# Mutational analysis of a nanobody against a Legionella DUF4286 protein

The nanobody (VHH) covers a largely helical surface of its target, a DUF4286 domain-containing protein from Legionella. On this surface, hydrophobic side chains lie beside polar and charged ones.

Target sequence: MIVYEVNLEVNETIFKEYINWLKPHINELLAIEGFIKADLLFDRFNETKEVRKITVAYYLTDYAAYDNYVNNYAAKLREDALRRFNGQFNSSRRVLELEGTYSL

Starting nanobody: EVQLVESGGGLVQPGGSLRLSCAASGFTLESSDIIGWVRRAPGKGEELVARLAIGLGATYYADSVKGRFTISADISKNTAYLQMNSLRVEDTAVYYCARIWLIGRTHFKVDIWGQGTLVTVSS

Backbone model:
């Protein structure tokens, strides 16, 4: 199982509009084969009054699912964000292999 | 008023075909929308038959209908479709169009329900 993290720094002035755009965007990605679920996470302990920090963690079946996303879908979806919000957010990404899940 | 309106249901013999339509009214279908067809048969729960991410073209079909049913949409007509081929008696149900919100691979919430259209497969 693969965890694809998108870490976002979003200007406070457009944050509400960004979230309203982001939620349908997350839903679109979940329709792609090999996407399992996503968590929308607010980093409330490290935000400032000017910048909100959030993470979307996507869970995928394997690296082949991630490669399919990158090769066939990622550019379209990233371009839409840039067209709408360019200059008002920053993003960083990492791809992690889920080694284990621990719960009570 | 935000609505999804189904049409195209009816009585058909086993092996026959029907095409269901789902017209959006009071809102415009967008590329980010996910449309699903959900069916309810007597004595059975809800079954997600098919779903489509309109802009991406990504689809899902239940194993019970895979290869026989095809979901599509035409944004210019503000309408989604379910083409149903090789119909079986077991396909008899009320079919609902829905705008859905995915919360997992097989789990979803319905944002907007249609009224339903009856499909009866009987000789």
């Amino acid at each position: 199982m693969i965890v694809y993290e998108v870490n976002l720094e979003v200007n406070e002035t457009i944050f509400k509009e960004y979230i309203n755009w982001l939620k349908p965007h997350i839903n679109e990605l979940l329709a792609i084969e090999g996407f399992i679920k996503a968590d929308l996470l607010f980093d409330r302990f490290n935000e400032t009054k000017e910048v909100r920090k959030i993470t979307v963690a996507y869970y995928l079946t394997d690296y082949a699912a991630y490669d399919n996303y990158v090769n066939n879908y990622a550019a379209k979806l990233r371009e839409d964000a840039l067209r709408r919000f360019n200059g008002q957010f920053n993003s960083s990404r990492r791809v992690l292999e889920l080694e284990g899940t621990y719960s009570l | 008023e935000v609505q999804l309106v189904e049409s195209g249901g009816g009585l058909v013999q086993p092996g026959g075909s029907l095409r269901l339509s789902c017209a959006a009214s009071g809102f415009t279908l967008e590329s980010s929308d996910i449309i699903g067809w959900v069916r309810r048969a007597p004595g059975k729960g809800e079954e997600l038959v098919a779903r489509l991410a309109i802009g991406l073209g990504a689809t899902y079909y239940a194993d019970s209908v895979k290869g026989r049913f095809t979901i599509s949409a035409d944004i210019s007509k503000n309408t989604a479709y379910l083409q149903m081929n090789s119909l079986r008696v077991e396909d008899t149900a009320v079919y609902y169009c829905a705008r859905i919100w995915l919360i997992g691979r097989t789990h979803f919430k319905v944002d907007i329900w249609g009224q339903g259209t009856l499909v009866t497969v009987s000789s």

Residues are numbered sequentially along each chain, without an antibody numbering scheme. In the starting design, CDR1 residues S32 and I34 rest against target E28 and N27, respectively. In CDR2, L56 contacts target E28, I32 and Y73, and A58 contacts target A31 and I32. In CDR3, W101 lies across target K23, P24 and N27, while L102 meets target L30 and A31 and hydrogen-bonds through its backbone to target N27.

All structures and binding outcomes here are computational estimates, and none has been measured. Each variant is built on and compared with the reference, the best design up to that point.

## 1. I100→L

The CDR3 mutation I100→L is predicted to be beneficial, and the variant becomes the reference. Both isoleucine and leucine only graze target N27, so the contacts do not explain the gain. Moving the side-chain branch away from the backbone may suit the loop's conformation.

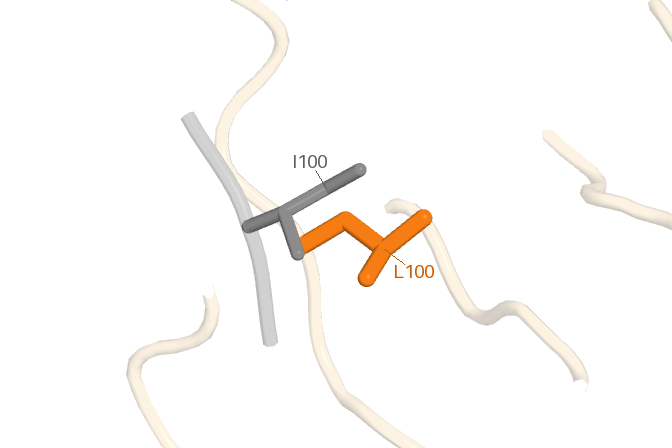
The I100→L site, with the old side chain in gray and the new in orange; target residues, blue in other close-ups, are too distant to be drawn. The close-ups each come from a single predicted structure, whose polar contacts are dashed; some don't hold up in repeat predictions, and the text doesn't count them.

## 2. L100→Q

With L100→Q, the design underperforms the reference in silico, so leucine stays. Q100 gains a backbone hydrogen bond to target N27 and binder I34 reaches target E28, but binder A58 loses target A31. The new bond does not use the glutamine amide, so the polar side chain may offer little in return for the hydrophobic one it replaces.

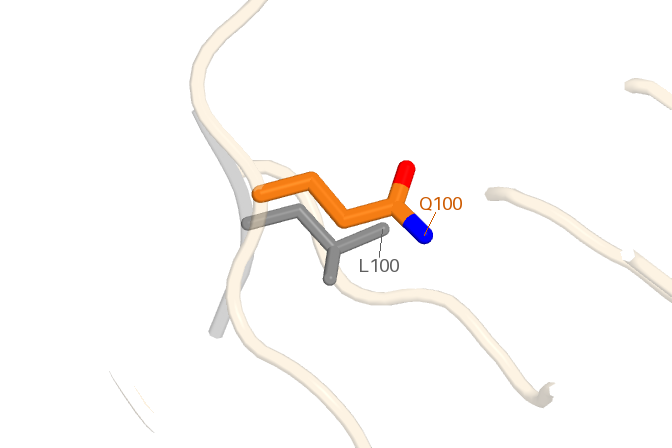
The L100→Q site, with no target residue near enough to show.

## 3. W101→Y/L102→I/R105→K

The CDR3 combination W101→Y/L102→I/R105→K is predicted to be strongly deleterious and is discarded. The variant cannot be placed reliably on the target. In the reference, W101 and L102 together cover target K23, P24, N27, L30 and A31, whereas R105 only brushes target E33 and G34. A smaller ring or a differently branched side chain could spoil this fit, although no mutation is isolated.

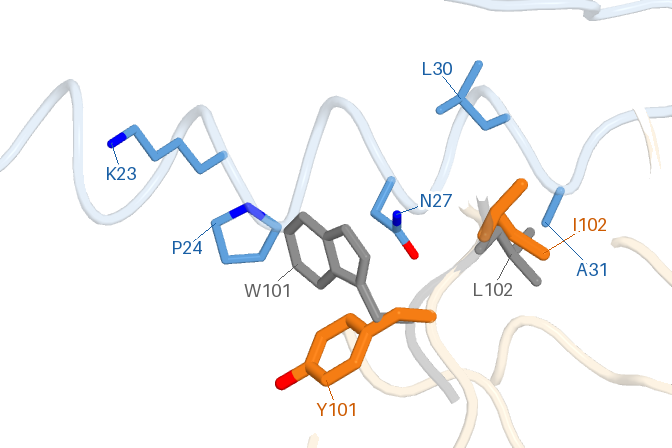
L102→I and W101→Y beside target K23, P24, N27, L30 and A31.

## 4. I34→S/G55→D/L102→V

I34→S/G55→D/L102→V underperforms by a wide margin in silico, leaving the reference unchanged. No dependable binding mode emerges. Serine and valine shrink the side chains that meet target N27, L30 and A31, and aspartate puts a negative charge where CDR2 glycine skims target E28 and K76. Lost packing or repulsion from E28 could each contribute.

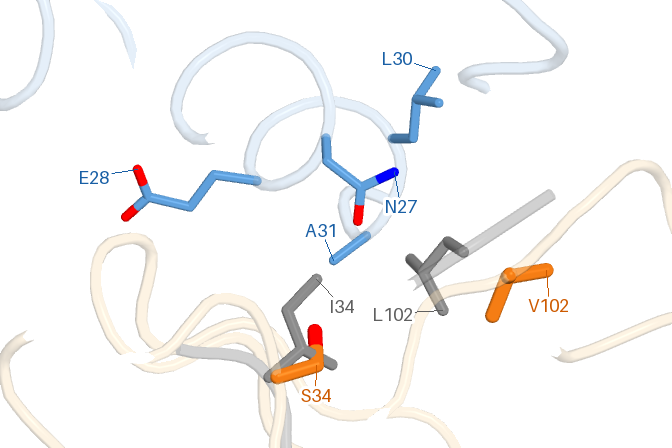
L102→V and I34→S, superimposed on the reference pose, with target N27, E28, L30 and A31.

## 5. E30→D/S32→G/G55→S

Together, E30→D/S32→G/G55→S are predicted to be deleterious and are not retained. Target E28 gains hydrogen bonds from the backbone of binder I54 and S55, plus packing from binder I34 and A53. In CDR1, D30 and G32 make only glancing contacts. Meanwhile, binder L56 loses target I32 and binder L102 loses target L30, which suggests that extra contact with E28 does not repay lost hydrophobic packing.

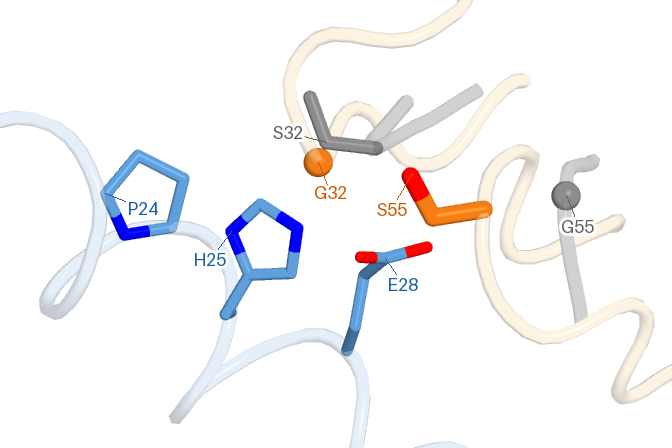
G55→S and S32→G near target P24, H25 and E28.

## 6. L56→V/A58→G/L102→I

The L56→V/A58→G/L102→I variant greatly underperforms in silico and is dropped. Its position on the target is too uncertain to assign contacts. In the reference, L56 and A58 cover the nonpolar patch of target A31, I32, Y73 and L77. Trimming both may leave that patch poorly filled, but the change at binder 102 could equally be responsible.

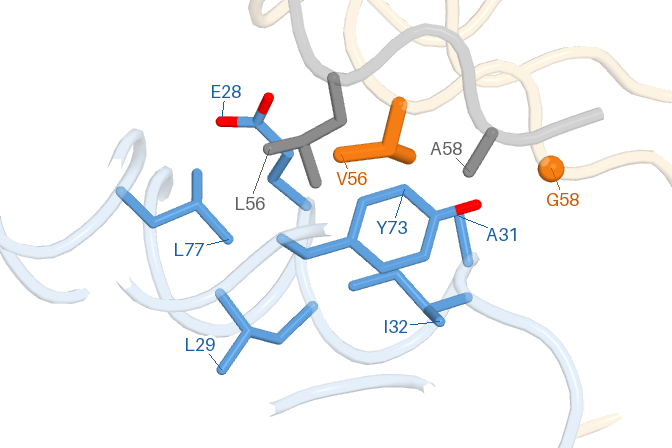
L56→V and A58→G with target E28, L29, A31, I32, Y73 and L77.

## 7. I34→R

On its own, I34→R is predicted to be strongly deleterious, and the reference stands. Isoleucine sits against target N27, whereas arginine yields no credible complex. A long, charged side chain probably cannot be accommodated at this CDR1 position.

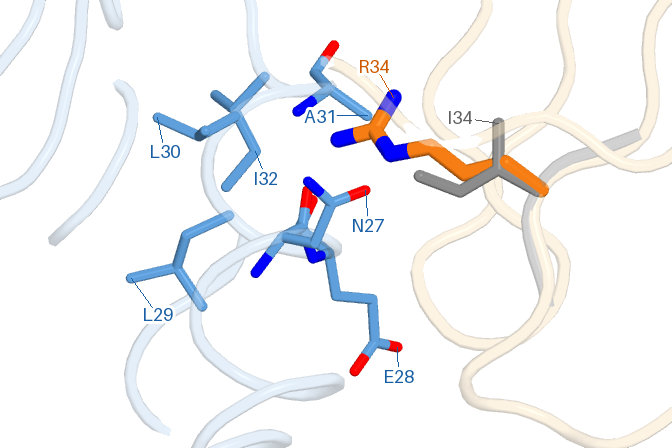
I34→R, superimposed on the reference pose, with target residues N27 through I32.

## 8. G55→R

G55→R outperforms the reference in silico and is carried forward. Glycine makes only marginal contact with target E28 and K76, but arginine forms salt bridges with target E28 and D80. Its length and positive charge appear to suit this acidic pair well enough to outweigh the nearby like charge of target R83.

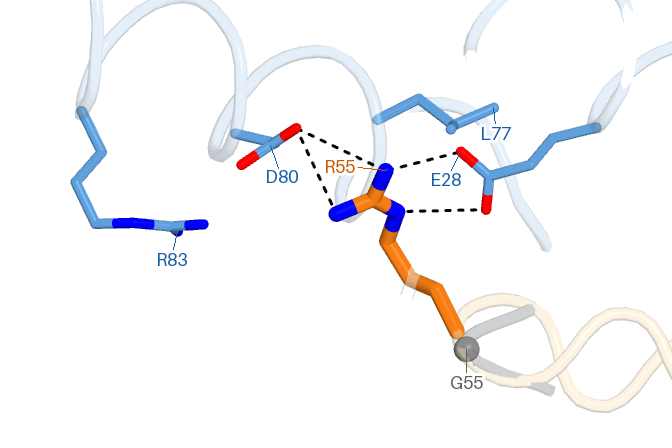
G55→R among target E28, L77, D80 and R83.

## 9. S31→P/I34→F/L100→I

S31→P/I34→F/L100→I underperforms severely in silico and is set aside. P31, like serine, scarcely reaches target E28. F34 keeps target N27 and adds E28 and A31, while I100 loses a faint contact with N27. These contacts do not account for the large decline. Proline's rigidity, phenylalanine's bulk and reversal of the favorable mutation from variant 1 are all possible causes.

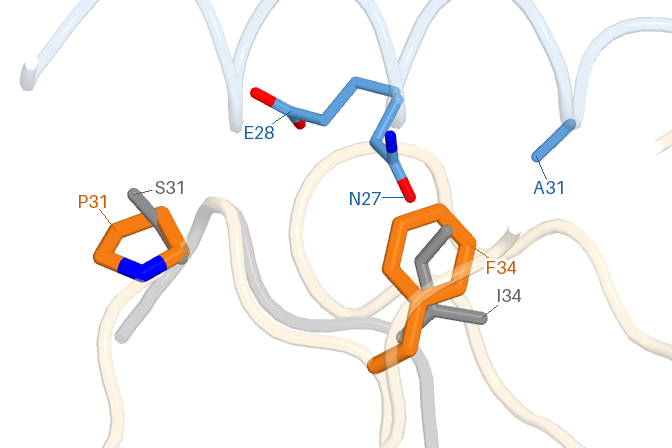
I34→F and S31→P next to target N27, E28 and A31.

## 10. L102→G

The single mutation L102→G is predicted to be deleterious, so leucine is kept. The backbone hydrogen bond to target N27 survives, but packing against target N27, L30 and A31 disappears. New contacts from binder I34 to target E28 and from the binder L100 backbone to target N27 do not compensate, implying that the leucine's nonpolar surface matters in itself.

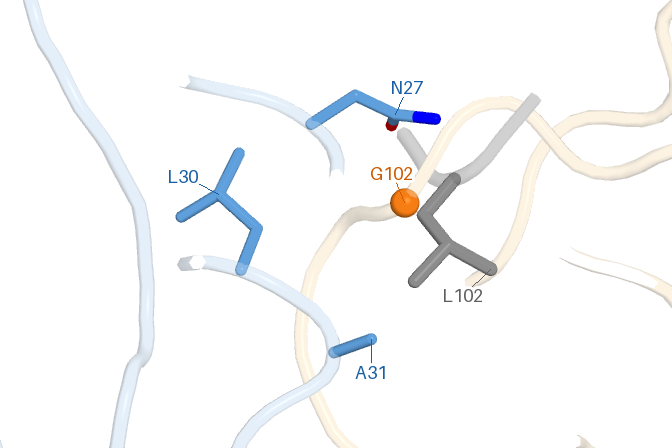
L102→G facing target N27, L30 and A31.

## 11. S32→T

S32→T is predicted to be neutral and is not adopted. Threonine, larger by a methyl group, turns a glancing contact between CDR1 and target E28 into closer packing, with no evident benefit.

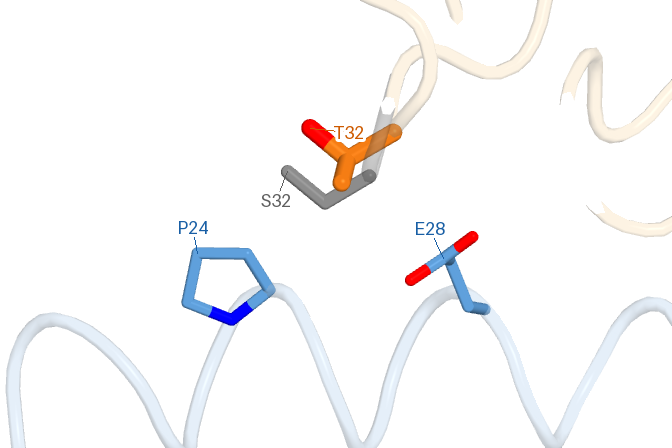
S32→T beside target P24 and E28.

## 12. L29→I

The L29→I variant matches the reference in silico and does not replace it. Neither side chain at this CDR1 position holds a consistent contact with the target, which fits the lack of effect.

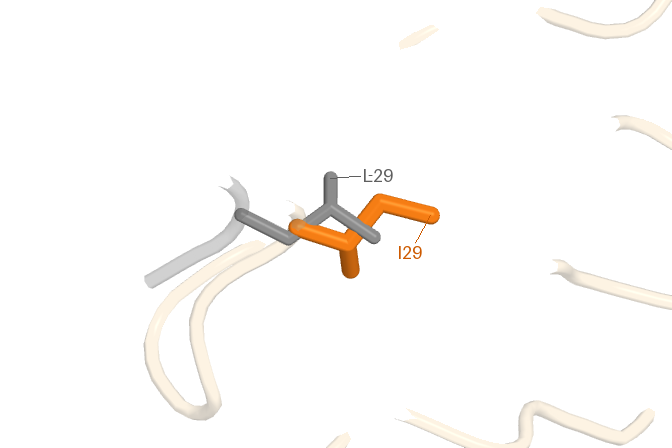
The L29→I site, with no target residue within drawing range.

## 13. I103→L

For I103→L the prediction is neutral, and the reference is unchanged. Although this CDR3 position directly follows binder W101 and L102, neither isomer engages the target steadily.

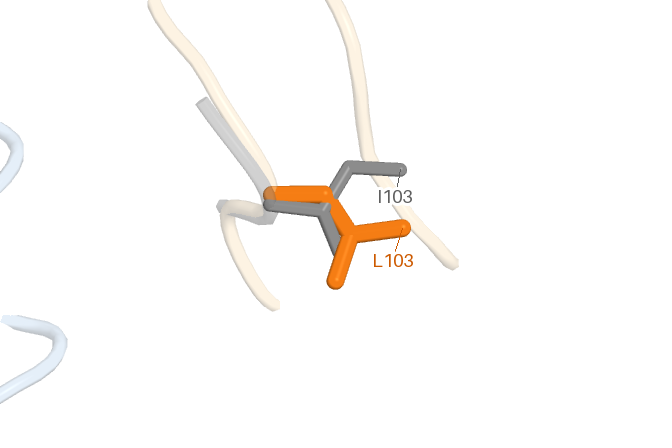
The I103→L site, with no target residue close enough to appear.

## 14. L29→I/I34→V/I103→L

L29→I/I34→V/I103→L outperforms the reference in silico, and all three mutations are carried forward. V34 preserves the packing against target N27, L103 lightly touches target I36, and I29 still has no stable contact. The backbone of binder L100 also gains a hydrogen bond to target N27.

Because L29→I and I103→L are each neutral alone, I34→V is the likeliest contributor, perhaps because a smaller hydrophobic side chain lets CDR3 settle against N27. Valine is not tested alone, however, so a joint effect remains possible.

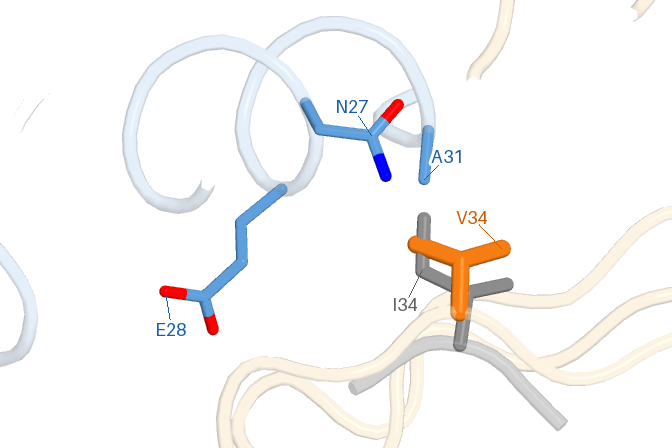
I34→V with target N27, E28 and A31.

## 15. S32→T

Applied to the updated reference, S32→T is again predicted to be neutral, and serine stays. T32 rests against target E28 and binder A58 gains target A31, while binder R55 loses its packing against target K76. These small shifts may offset one another.

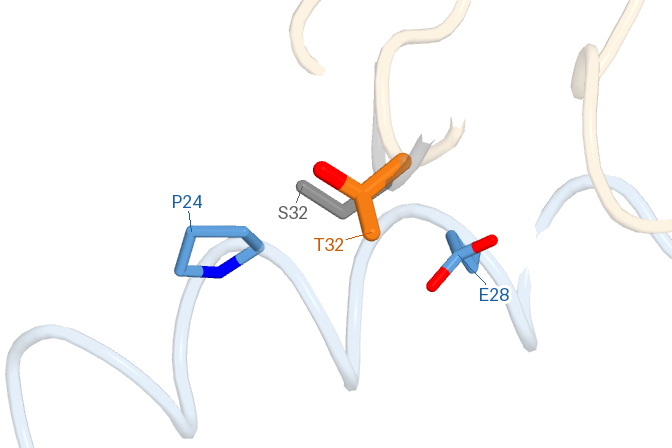
S32→T near target P24 and E28.

## 16. T106→Y

The CDR3 mutation T106→Y underperforms in silico and is rejected. Neither threonine nor tyrosine contacts the target consistently. Binder R105 gains a backbone-to-backbone hydrogen bond with target I36, but binder R55 loses packing against target E28. The penalty is therefore probably indirect, perhaps arising as the loops adjust to the bulky ring.

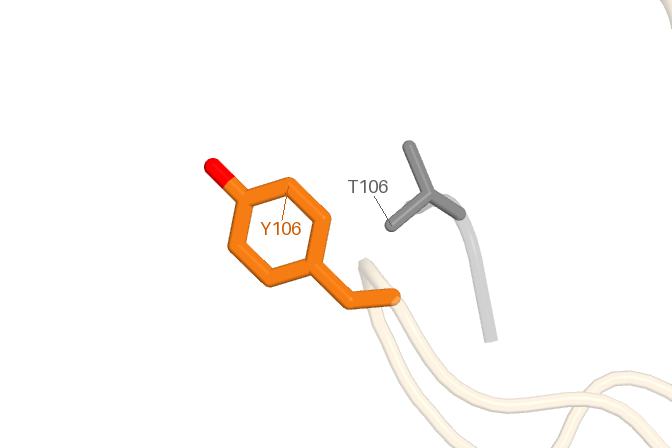
The T106→Y site, with no target residue near enough to be included.

## 17. S32→N/V34→L/R55→T

S32→N/V34→L/R55→T is predicted to be strongly deleterious and is not kept. The modelled complex is too uncertain to interpret. Threonine cannot reproduce the salt bridges from R55 to target E28 and D80, leucine adds bulk beside target N27, and asparagine enlarges a residue that skims target P24 and E28. Their separate effects are unresolved.

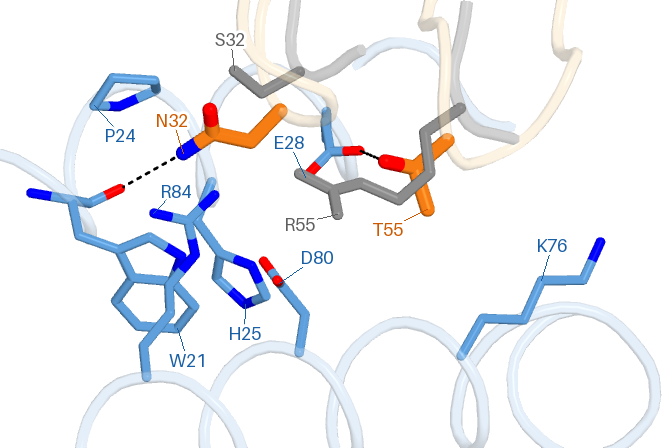
R55→T and S32→N with target residues including P24, E28, K76 and D80.

## Final design

The best design overall is variant 14: EVQLVESGGGLVQPGGSLRLSCAASGFTIESSDVIGWVRRAPGKGEELVARLAIRLGATYYADSVKGRFTISADISKNTAYLQMNSLRVEDTAVYYCARLWLLGRTHFKVDIWGQGTLVTVSS

It carries L29→I/I34→V/G55→R/I100→L/I103→L and greatly outperforms the starting nanobody in silico. Its interface is predicted with moderate confidence.

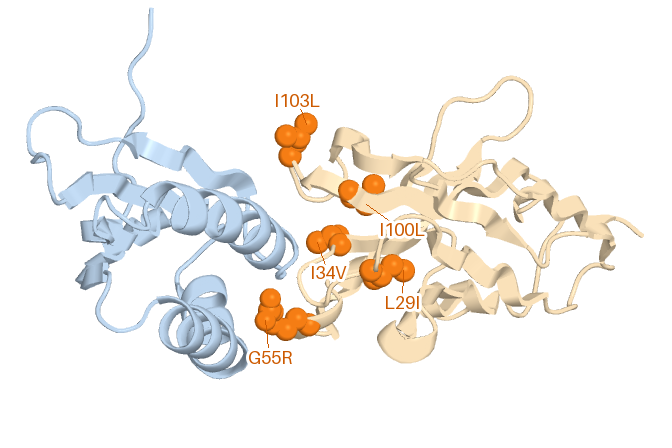
The final complex, with the target in pale blue, the binder in pale orange and side chains that differ from the start as orange spheres.

## What the target wants from a binder

The predictions favor hydrophobic coverage of the helical surface by CDR2 and CDR3. Binder L56 lies against target E28, I32, Y73 and L77, binder W101 against target K23, P24 and N27, and binder L102 against target L30 and A31. Only L102 is probed by a single mutation, so the case for leucine at 56 and tryptophan at 101 rests on their contacts and on combined mutations.

Around target N27, the favored binder residues are leucine at 100 and a compact aliphatic side chain at 34, valine in the best design. The backbones of binder L100 and L102 hydrogen-bond to N27, and binder R51 hydrogen-bonds to the backbone of target A31. At binder 55, the predictions favor arginine, which bridges target E28 and D80.

The predictions disfavor arginine at binder 34, glutamine at 100, glycine at 102 and tyrosine at 106. Combinations that put serine, leucine or phenylalanine at 34, or a β-branched residue at 102, also fare poorly. Additional hydrogen bonds or closer packing against target E28 do not reliably improve predicted binding, particularly when contact with target L30, A31 or I32 is given up in exchange.